# Fitting a nanobody to the helices of HigB

How does a protein grip a helical surface where small and branched hydrocarbon side chains lie among lysines, glutamines and an arginine? It has to cover the greasy patches without stranding the polar groups beside them. That is the problem posed by this site on HigB, a bacterial mRNA interferase.

The target sequence: MHIISKKAIAVFCLKHPSAQQSLQAWYRLISISSFADFTEIKRSFNSAAYVSPHTIFDIGGNNYRVITAIHYNRQKLYIREIFTHSEYDRWNKVHRSRKS

The starting nanobody: QLQLVESGGGLVQAGGSMRLSCAASGTISNYAMGWHRQAPGKQRELVARIYDGSTGYDDSVKGRFTISRDNTKNTVYLQMNSLKVEDTAVYYCAAALYDDDDEGSFLGIYWGQGTQVTVSS

This is the structural model for those sequences.
């Protein structure tokens, strides 16, 4: 599955170098795999969640969240945001407000 | 493998200015570049970053520090103005790859050896 883009990962790791190993492992697994739907995502990433229209990955023992949009038919994954735990809590509060 | 060498550090009086340079061993246009600092007894922290012409700064240095790059010289700069004693630290250049064609080694952070900046009152 093609990830768009490595730049988002590199920029986040520049600010948070401790995220590098976990995000590198996540990137590698996604890059070499094909996933037909969210059920297959969850088989490889047990803590992943679908919060329409996003698929959210828990990385580094819940320290980081990767917010993605996945186009299964094209096998493309778009990184929308990468957050620390506290940044995600703030974003999620705002995002839920918009959906009400 | 990208190698980074910092220079330009030293002793400066508070209120003064200093420019740090980071010379890279190869092309830097495909990297997010940053300056980190580590004060005695503190954790290393990012103070400035640059990628694709976009810059970002830590709140403690905004308006005083400016990051820039010269891709033709493979060099990144940190212009430090209105220096404070609290800016005393070892400053490290960092490079994070975001245009990697090798899936097995696609994420790397390269660090320089550091240059000491000491701000005296």
């Amino acid at each position: 599955m093609h990830i768009i883009s490595k730049k988002a990962i590199a920029v986040f790791c520049l600010k948070h170098p401790s995220a590098q190993q976990s995000l590198q492992a996540w990137y590698r697994l996604i890059s070499i795999s094909s996933f037909a739907d969210f059920t297959e995502i969850k088989r490889s990433f047990n803590s992943a969640a679908y919060v329409s229209p996003h698929t959210i990955f828990d990385i580094g023992g819940n320290n980081y969240r990767v917010i993605t949009a996945i186009h299964y038919n094209r096998q493309k994954l778009y990184i929308r945001e990468i957050f620390t735990h506290s940044e995600y809590d703030r974003w999620n509060k705002v995002h839920r407000s918009r959906k009400s | 493998q990208l190698q980074l060498v910092e220079s330009g550090g030293g002793l400066v009086q508070a209120g003064g200015s200093m420019r740090l340079s980071c010379a890279a061993s190869g092309t830097i246009s495909n990297y997010a570049m940053g300056w980190h600092r580590q004060a005695p007894g503190k954790q290393r922290e990012l103070v400035a970053r640059i990628y694709d012409g976009s810059t970002g700064y830590d709140d403690s240095v905004k308006g005083r520090f400016t990051i820039s790059r010269d891709n033709t010289k493979n060099t990144v700069y940190l212009q430090m103005n209105s220096l404070k004693v609290e800016d005393t630290a070892v400053y490290y250049c960092a490079a994070a790859l975001y245009d990697d064609d090798d899936e097995g080694s696609f994420l790397g952070i390269y660090w320089g050896q550091g240059t000491q900046v000491t701000v005296s009152s």

Every structure here, like every gain, loss or tie, is a computational estimate rather than a measurement. Numbering runs sequentially along each chain, following no antibody scheme. Each round changes the best binder so far, the incumbent.

## CDR3 and the helical face

Could changing Asp52 to Arg in CDR2, with Ala96 to Thr, Leu107 to Asp and Gly108 to Ala in CDR3, give a tighter hold? No, the predicted hold is far looser.

In the incumbent, Asp52 forms a salt bridge with target Lys7, while Ala96 and Leu107 meet hydrophobic side chains. Reversing a charge and adding polarity could both hurt, but the variant has no reliable pose to show how.

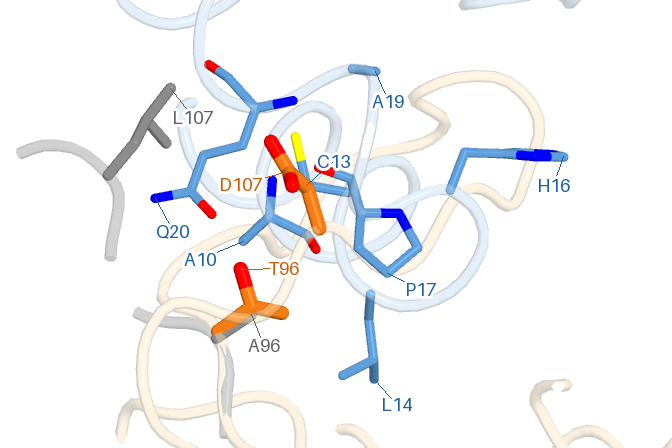
Leu107 to Asp and Ala96 to Thr, overlaid on the earlier pose near target Ala10, Leu14 and Gln20, with old side chains gray, new ones orange and target residues blue. Here and below, any dashes link polar atoms that lie close in one sampled model; some don't hold up in repeat predictions, and the text doesn't count them.

What's the likely effect of Glu103 to Tyr with Leu107 to Gly? Likely no real change in binding, so the incumbent stays.

Position 103 goes from marginal contact to nothing steady. Gly107 gives up leucine's contact with target Ile9 and its backbone hydrogen bonds to Gln20 and Gln24. The binder's Phe106 picks up Ile9 and a bond to Gln24, which may compensate.

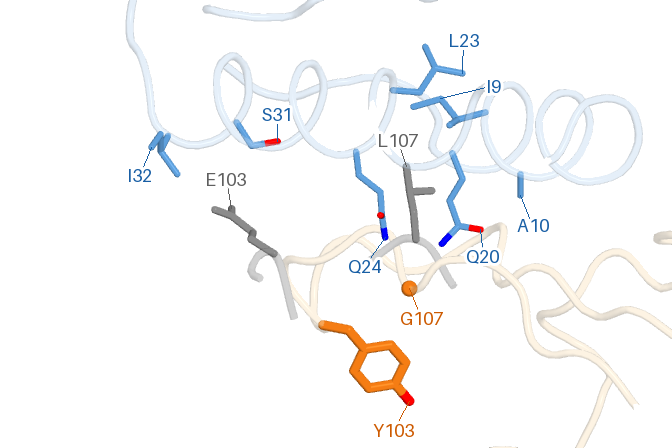
Leu107 to Gly and Glu103 to Tyr, with target Ile9, Gln20, Gln24 and Ser31.

True or false: a variant with Ala96 to Val and Gly104 to Asn binds about as well as the incumbent? False; it is predicted to bind better, and both changes are kept.

Like alanine, Val96 rests against target Ala10 and Leu14, whereas position 104 loses its faint touch on target Gln24. Fuller hydrophobic packing by valine is plausible, though neither change is tested alone.

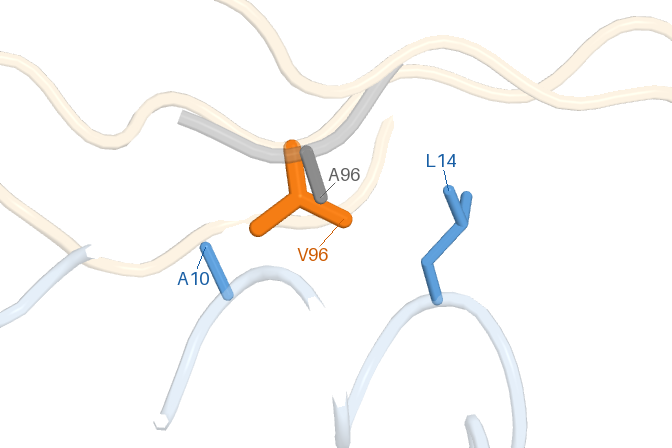
Ala96 to Val, with target Ala10 and Leu14.

## CDR1 and the neighboring loops

Would you say Ala32 to Trp with Gly34 to Tyr pushes affinity up or down? Down, and steeply, the prediction says.

Both small CDR1 residues graze target Leu14, and Ala32 also brushes target Val11. There may be no room for aromatic rings here, although the variant cannot be placed with confidence.

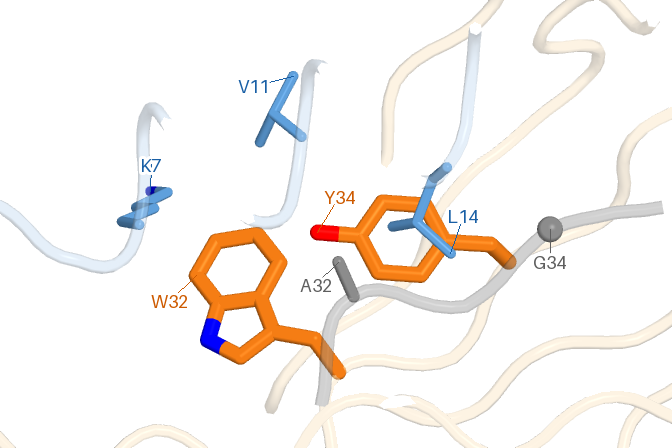
Gly34 to Tyr and Ala32 to Trp, with target Lys7, Val11 and Leu14.

Tighter or looser binding after Ala32 to Asp and, in CDR3, Tyr98 to Trp? Much looser, as modelled.

Tyr98 lies against target Lys7 and Ala10 in the incumbent, and no dependable pose emerges for the variant. A carboxylate near target Val11 and Leu14 could be costly to strip of water, or the larger ring could fit poorly.

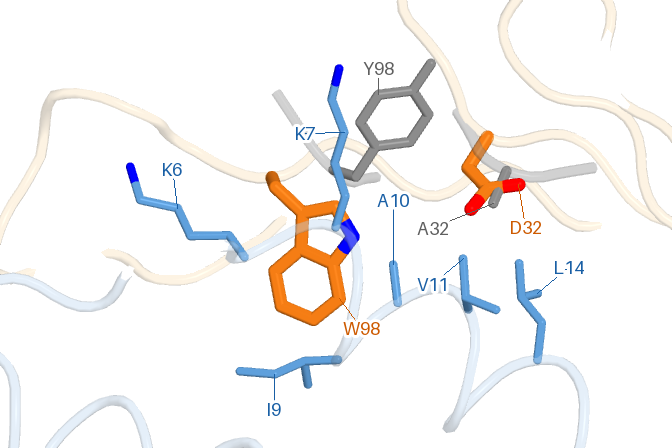
Tyr98 to Trp and Ala32 to Asp, with target Lys7, Ala10, Val11 and Leu14.

Could Ala32 to Ile, Asp52 to Glu, Ala94 to Arg and Ser105 to His strengthen the grip? No, the computed grip is far weaker.

In the incumbent's CDR3, Ala94 skims target Leu14 and Ser105 hydrogen-bonds to target Lys6. Every replacement is larger, including the one at the salt bridge, so crowding is possible, but the uncertain pose identifies no culprit.

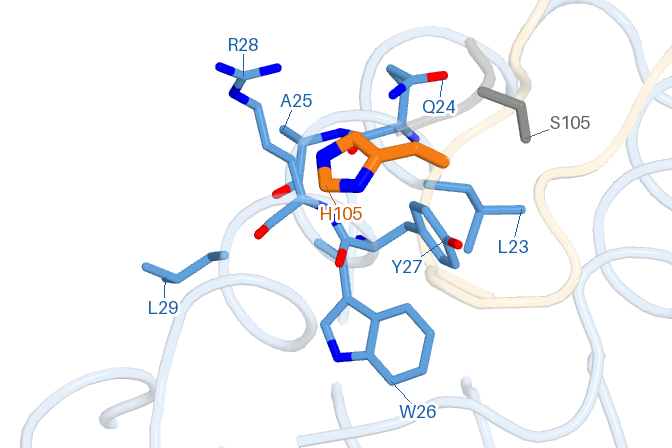
Ser105 to His, overlaid on the earlier pose near target Gln24, Tyr27 and Arg28.

What should we expect from Gly34 to Met with Gly108 to Leu? Likely a large loss in binding.

The glycines lie just within reach of target Leu14 and Gln20, respectively. Glycine permits close approaches and unusual backbone angles, and either might matter here. With no trustworthy pose for the variant, that remains an inference.

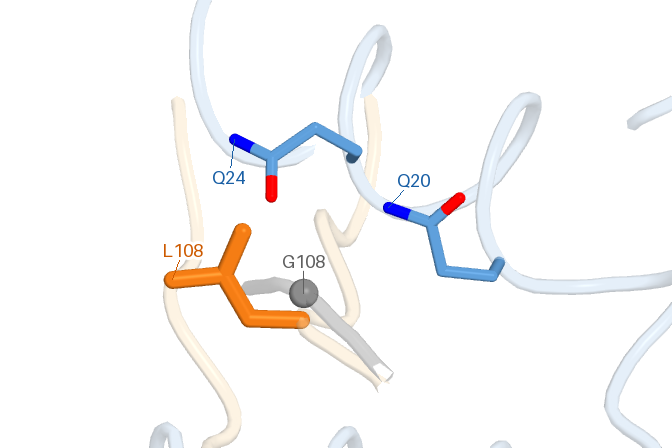
Gly108 to Leu, overlaid on the earlier pose near target Gln20 and Gln24.

## Around the target's Lys6, Tyr27 and Arg28

Suppose I claim that Asp100 to Gln, in CDR3, leaves binding about equal: true or false? True, by the prediction, and the incumbent stays.

Asp100 leans on target Lys6 and hydrogen-bonds to its backbone, while glutamine hardly reaches it. The binder's Ser105 now settles against that lysine, perhaps offsetting the loss.

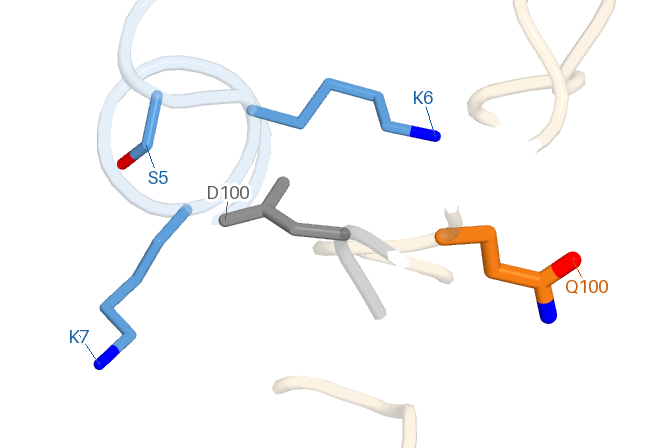
Asp100 to Gln, with target Ser5, Lys6 and Lys7.

Which way do you think Tyr98 to Leu with Asp100 to Glu moves affinity? Up, as computed, and this becomes the incumbent.

Position 98 trades target Lys7 and Ala10 for Lys6, Ile9 and Tyr27. The longer Glu100 stays against target Lys6, loses the backbone bond there, and hydrogen-bonds to Tyr27. Together they seem to seat the loop better across the helices.

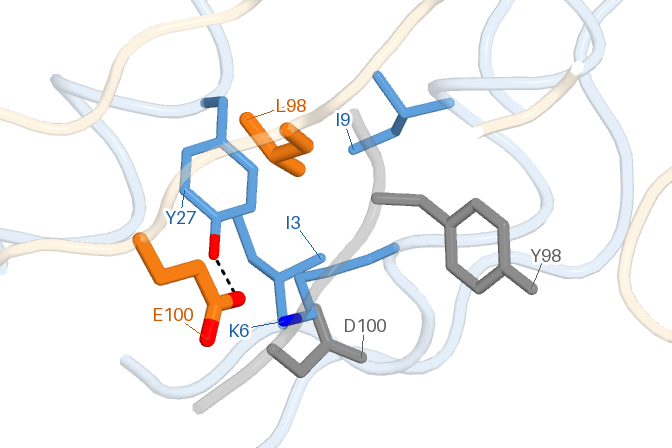
Asp100 to Glu and Tyr98 to Leu, with the old binder overlaid on the new pose near target Lys6, Ile9 and Tyr27.

Is binding tighter or looser after Ala32 to Val, Ser105 to Asn, Leu107 to Ile and Ile109 to Ser? Far looser, in the prediction.

Val32 adds contact with target Val11, but position 105 lets go of target Tyr27 and Arg28, and position 107 of Ile9 and Cys13. Ser109 offers a hydrogen bond to target Gln20 where isoleucine covers Cys13, Pro17 and Gln20. Lost nonpolar contact may be the cost.

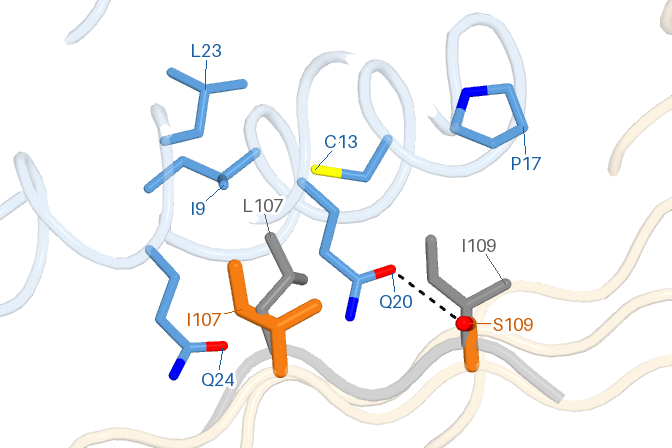
Leu107 to Ile and Ile109 to Ser, with target Ile9, Cys13, Pro17 and Gln20.

Could Gly53 to Asp, Leu97 to Asn, Glu100 to Asp and Asn104 to Tyr tighten the hold? No, the modelled hold stays similar, and none is kept.

Positions 53 and 97 make no lasting contact before or after, and Tyr104 only brushes target Gln24. Asp100 keeps the bond to target Tyr27 and adds a salt bridge with Lys6, so either acid seems workable. Elsewhere, contacts come and go.

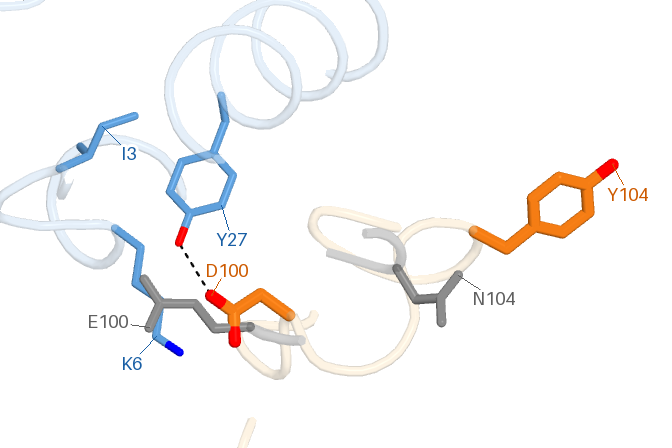
Glu100 to Asp and Asn104 to Tyr, with target Ile3, Lys6 and Tyr27.

What's the likely result of Asn30 to Asp, Asn104 to Asp, Ser105 to Asn and Leu107 to Ile? A predicted gain in binding, and all four carry forward.

Position 104, previously unengaged, gains a salt bridge with target Arg28 and a backbone hydrogen bond to Gln24. Ile107 keeps leucine's contacts and adds target Leu23. Asp30 stays clear of the target, and Asn105 retreats from its Tyr27 and Arg28. Charge pairing and packing may both help, but Asn105 and Ile107 also appear in an earlier losing round, so context matters.

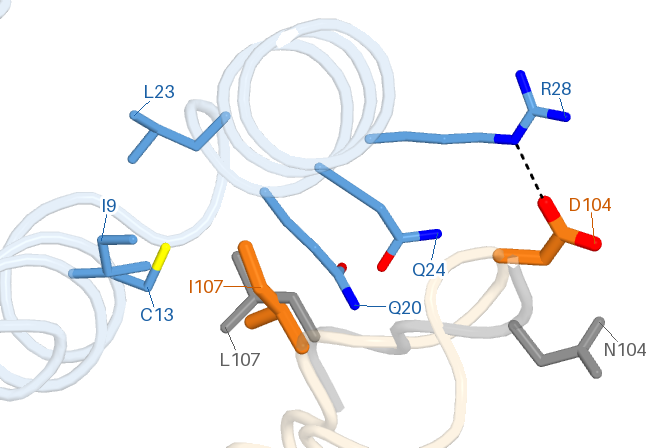
Leu107 to Ile and Asn104 to Asp, with target Ile9, Leu23, Gln24 and Arg28.

True or false: with Asn105 to Ser and Ile109 to Thr, binding stays about equal? False; it is predicted to be far worse.

Ser105 regains target Tyr27 and Arg28, yet the binder's Phe106 loses Lys6, Ile9 and its bond to Gln24. Thr109 hydrogen-bonds to target Gln20 but leaves Pro17. Both polar replacements at 109 accompany large losses, suggesting a need for hydrocarbon, though neither is isolated.

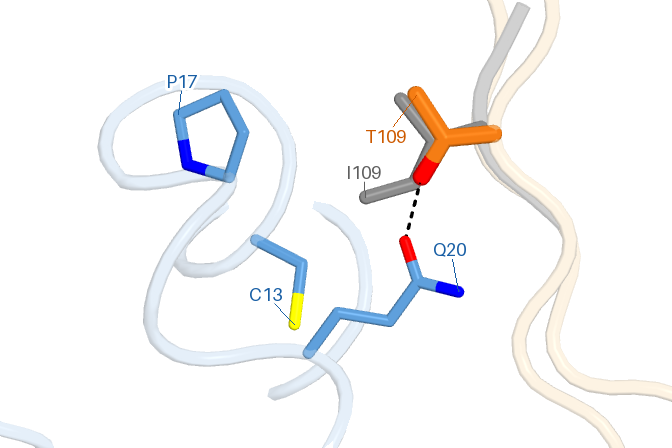
Ile109 to Thr, with target Cys13, Pro17 and Gln20.

In your view, does Met33 to Trp with Glu103 to Thr raise or lower affinity? Neither, it seems from the prediction, so the incumbent stands.

Either residue at 33, in CDR1, merely grazes target Leu14. Thr103 replaces glutamate's glancing contacts with packing against target Tyr27 and Arg28 and a backbone bond to Gln24, to no evident net benefit.

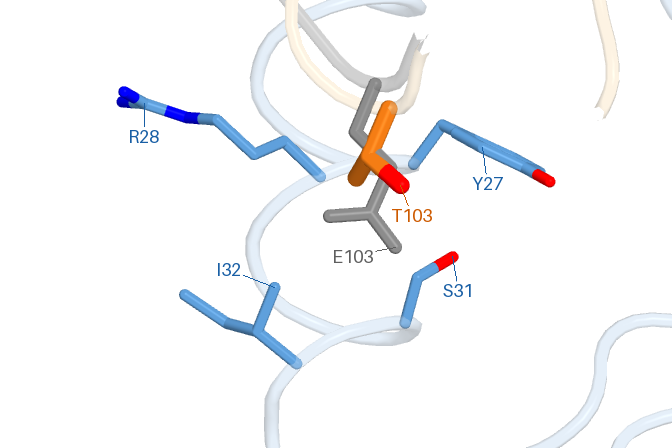
Glu103 to Thr, with target Tyr27, Arg28, Ser31 and Ile32.

Tighter or looser after Glu103 to Pro alone? Tighter, as computed, and proline is kept.

Pro103 only skims target Gln24 and Arg28, so contacts do not explain the gain. Its ring restricts the backbone, as glutamate and threonine do not, and might favor the loop's bound shape.

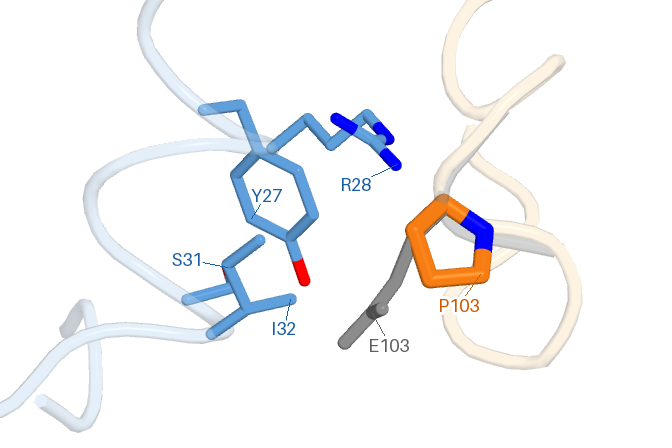
Glu103 to Pro, with target Tyr27, Arg28, Ser31 and Ile32.

## The hydrophobic center

Could Ile107 to Phe give a firmer hold? No, the expected hold is much looser.

The ring keeps the backbone bonds and reaches target Tyr27, but stops packing against Cys13 and Gln20. The binder's Phe106 also loses target Lys6 and Ile9, and Asp104 its bond to Gln24. Since glycine is tolerated here in an earlier setting, the trouble may be bulk that disturbs the neighbors.

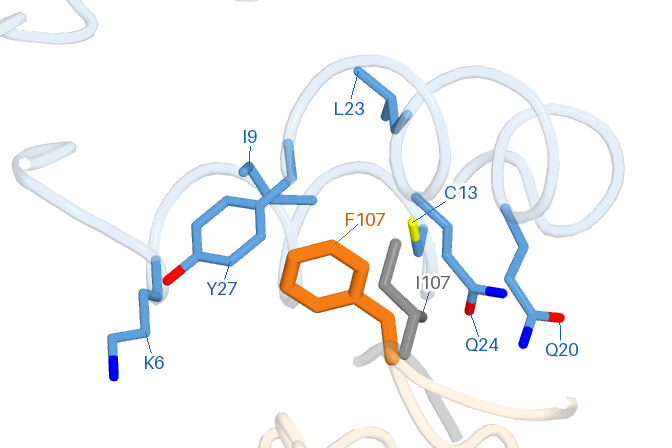
Ile107 to Phe, with target Ile9, Cys13, Leu23 and Tyr27.

What is likely to follow from Arg49 to Lys, in CDR2, with Val96 to Leu? A large predicted loss in binding.

Arg49 rests on target Val11, which lysine scarcely touches. Leu96 retains target Ala10, Cys13 and Leu14, but the binder's Leu46 and Tyr51 slip off Leu14 and Ala10, respectively. Leucine may wedge the surfaces apart, or arginine may be missed.

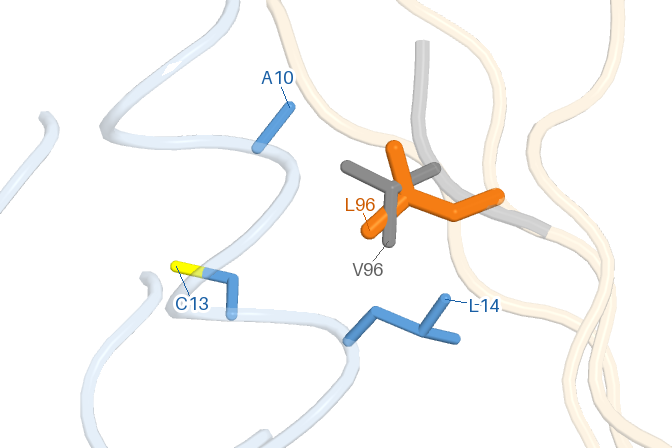
Val96 to Leu, with target Ala10, Cys13 and Leu14.

## The whole interface

The best design is the incumbent that acquires Pro103, predicted to bind far better than the start. It also carries Asp30, Val96, Leu98, Glu100, Asp104, Asn105 and Ile107, and its interface is modelled with confidence.

Its sequence: QLQLVESGGGLVQAGGSMRLSCAASGTISDYAMGWHRQAPGKQRELVARIYDGSTGYDDSVKGRFTISRDNTKNTVYLQMNSLKVEDTAVYYCAAVLLDEDDPDNFIGIYWGQGTQVTVSS

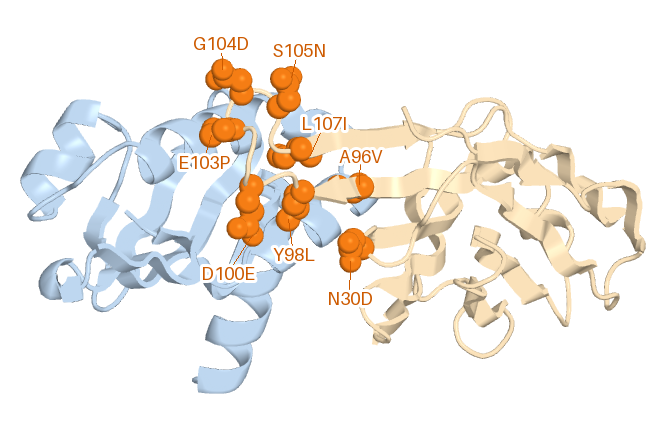
The final complex, with the target pale blue, the binder pale orange and side chains that differ from the start as orange spheres.

So what does HigB want? At the center, the predictions favor medium-sized aliphatic side chains: Val96 against target Ala10, Cys13 and Leu14; Leu98 against Lys6 and Ala10; Ile107 against Ile9, Cys13 and Leu23; and Ile109 against Pro17. The binder's Tyr51 and Phe106 add aromatic cover, while its framework His36, Leu46 and Trp111 enclose target Leu14 and Pro17.

At the rim, they favor acids, with binder Asp52, Glu100 and Asp104 meeting target Lys7, Lys6 and Arg28, respectively. They also favor proline at 103 and a loop that keeps its backbone hydrogen bonds to target Gln20 and Gln24.

They disfavor phenylalanine at binder position 107 and, on the weaker evidence of combined changes, polar residues at 109, leucine at 96 paired with lysine at 49, and anything larger in place of Ala32, Gly34 or Gly108.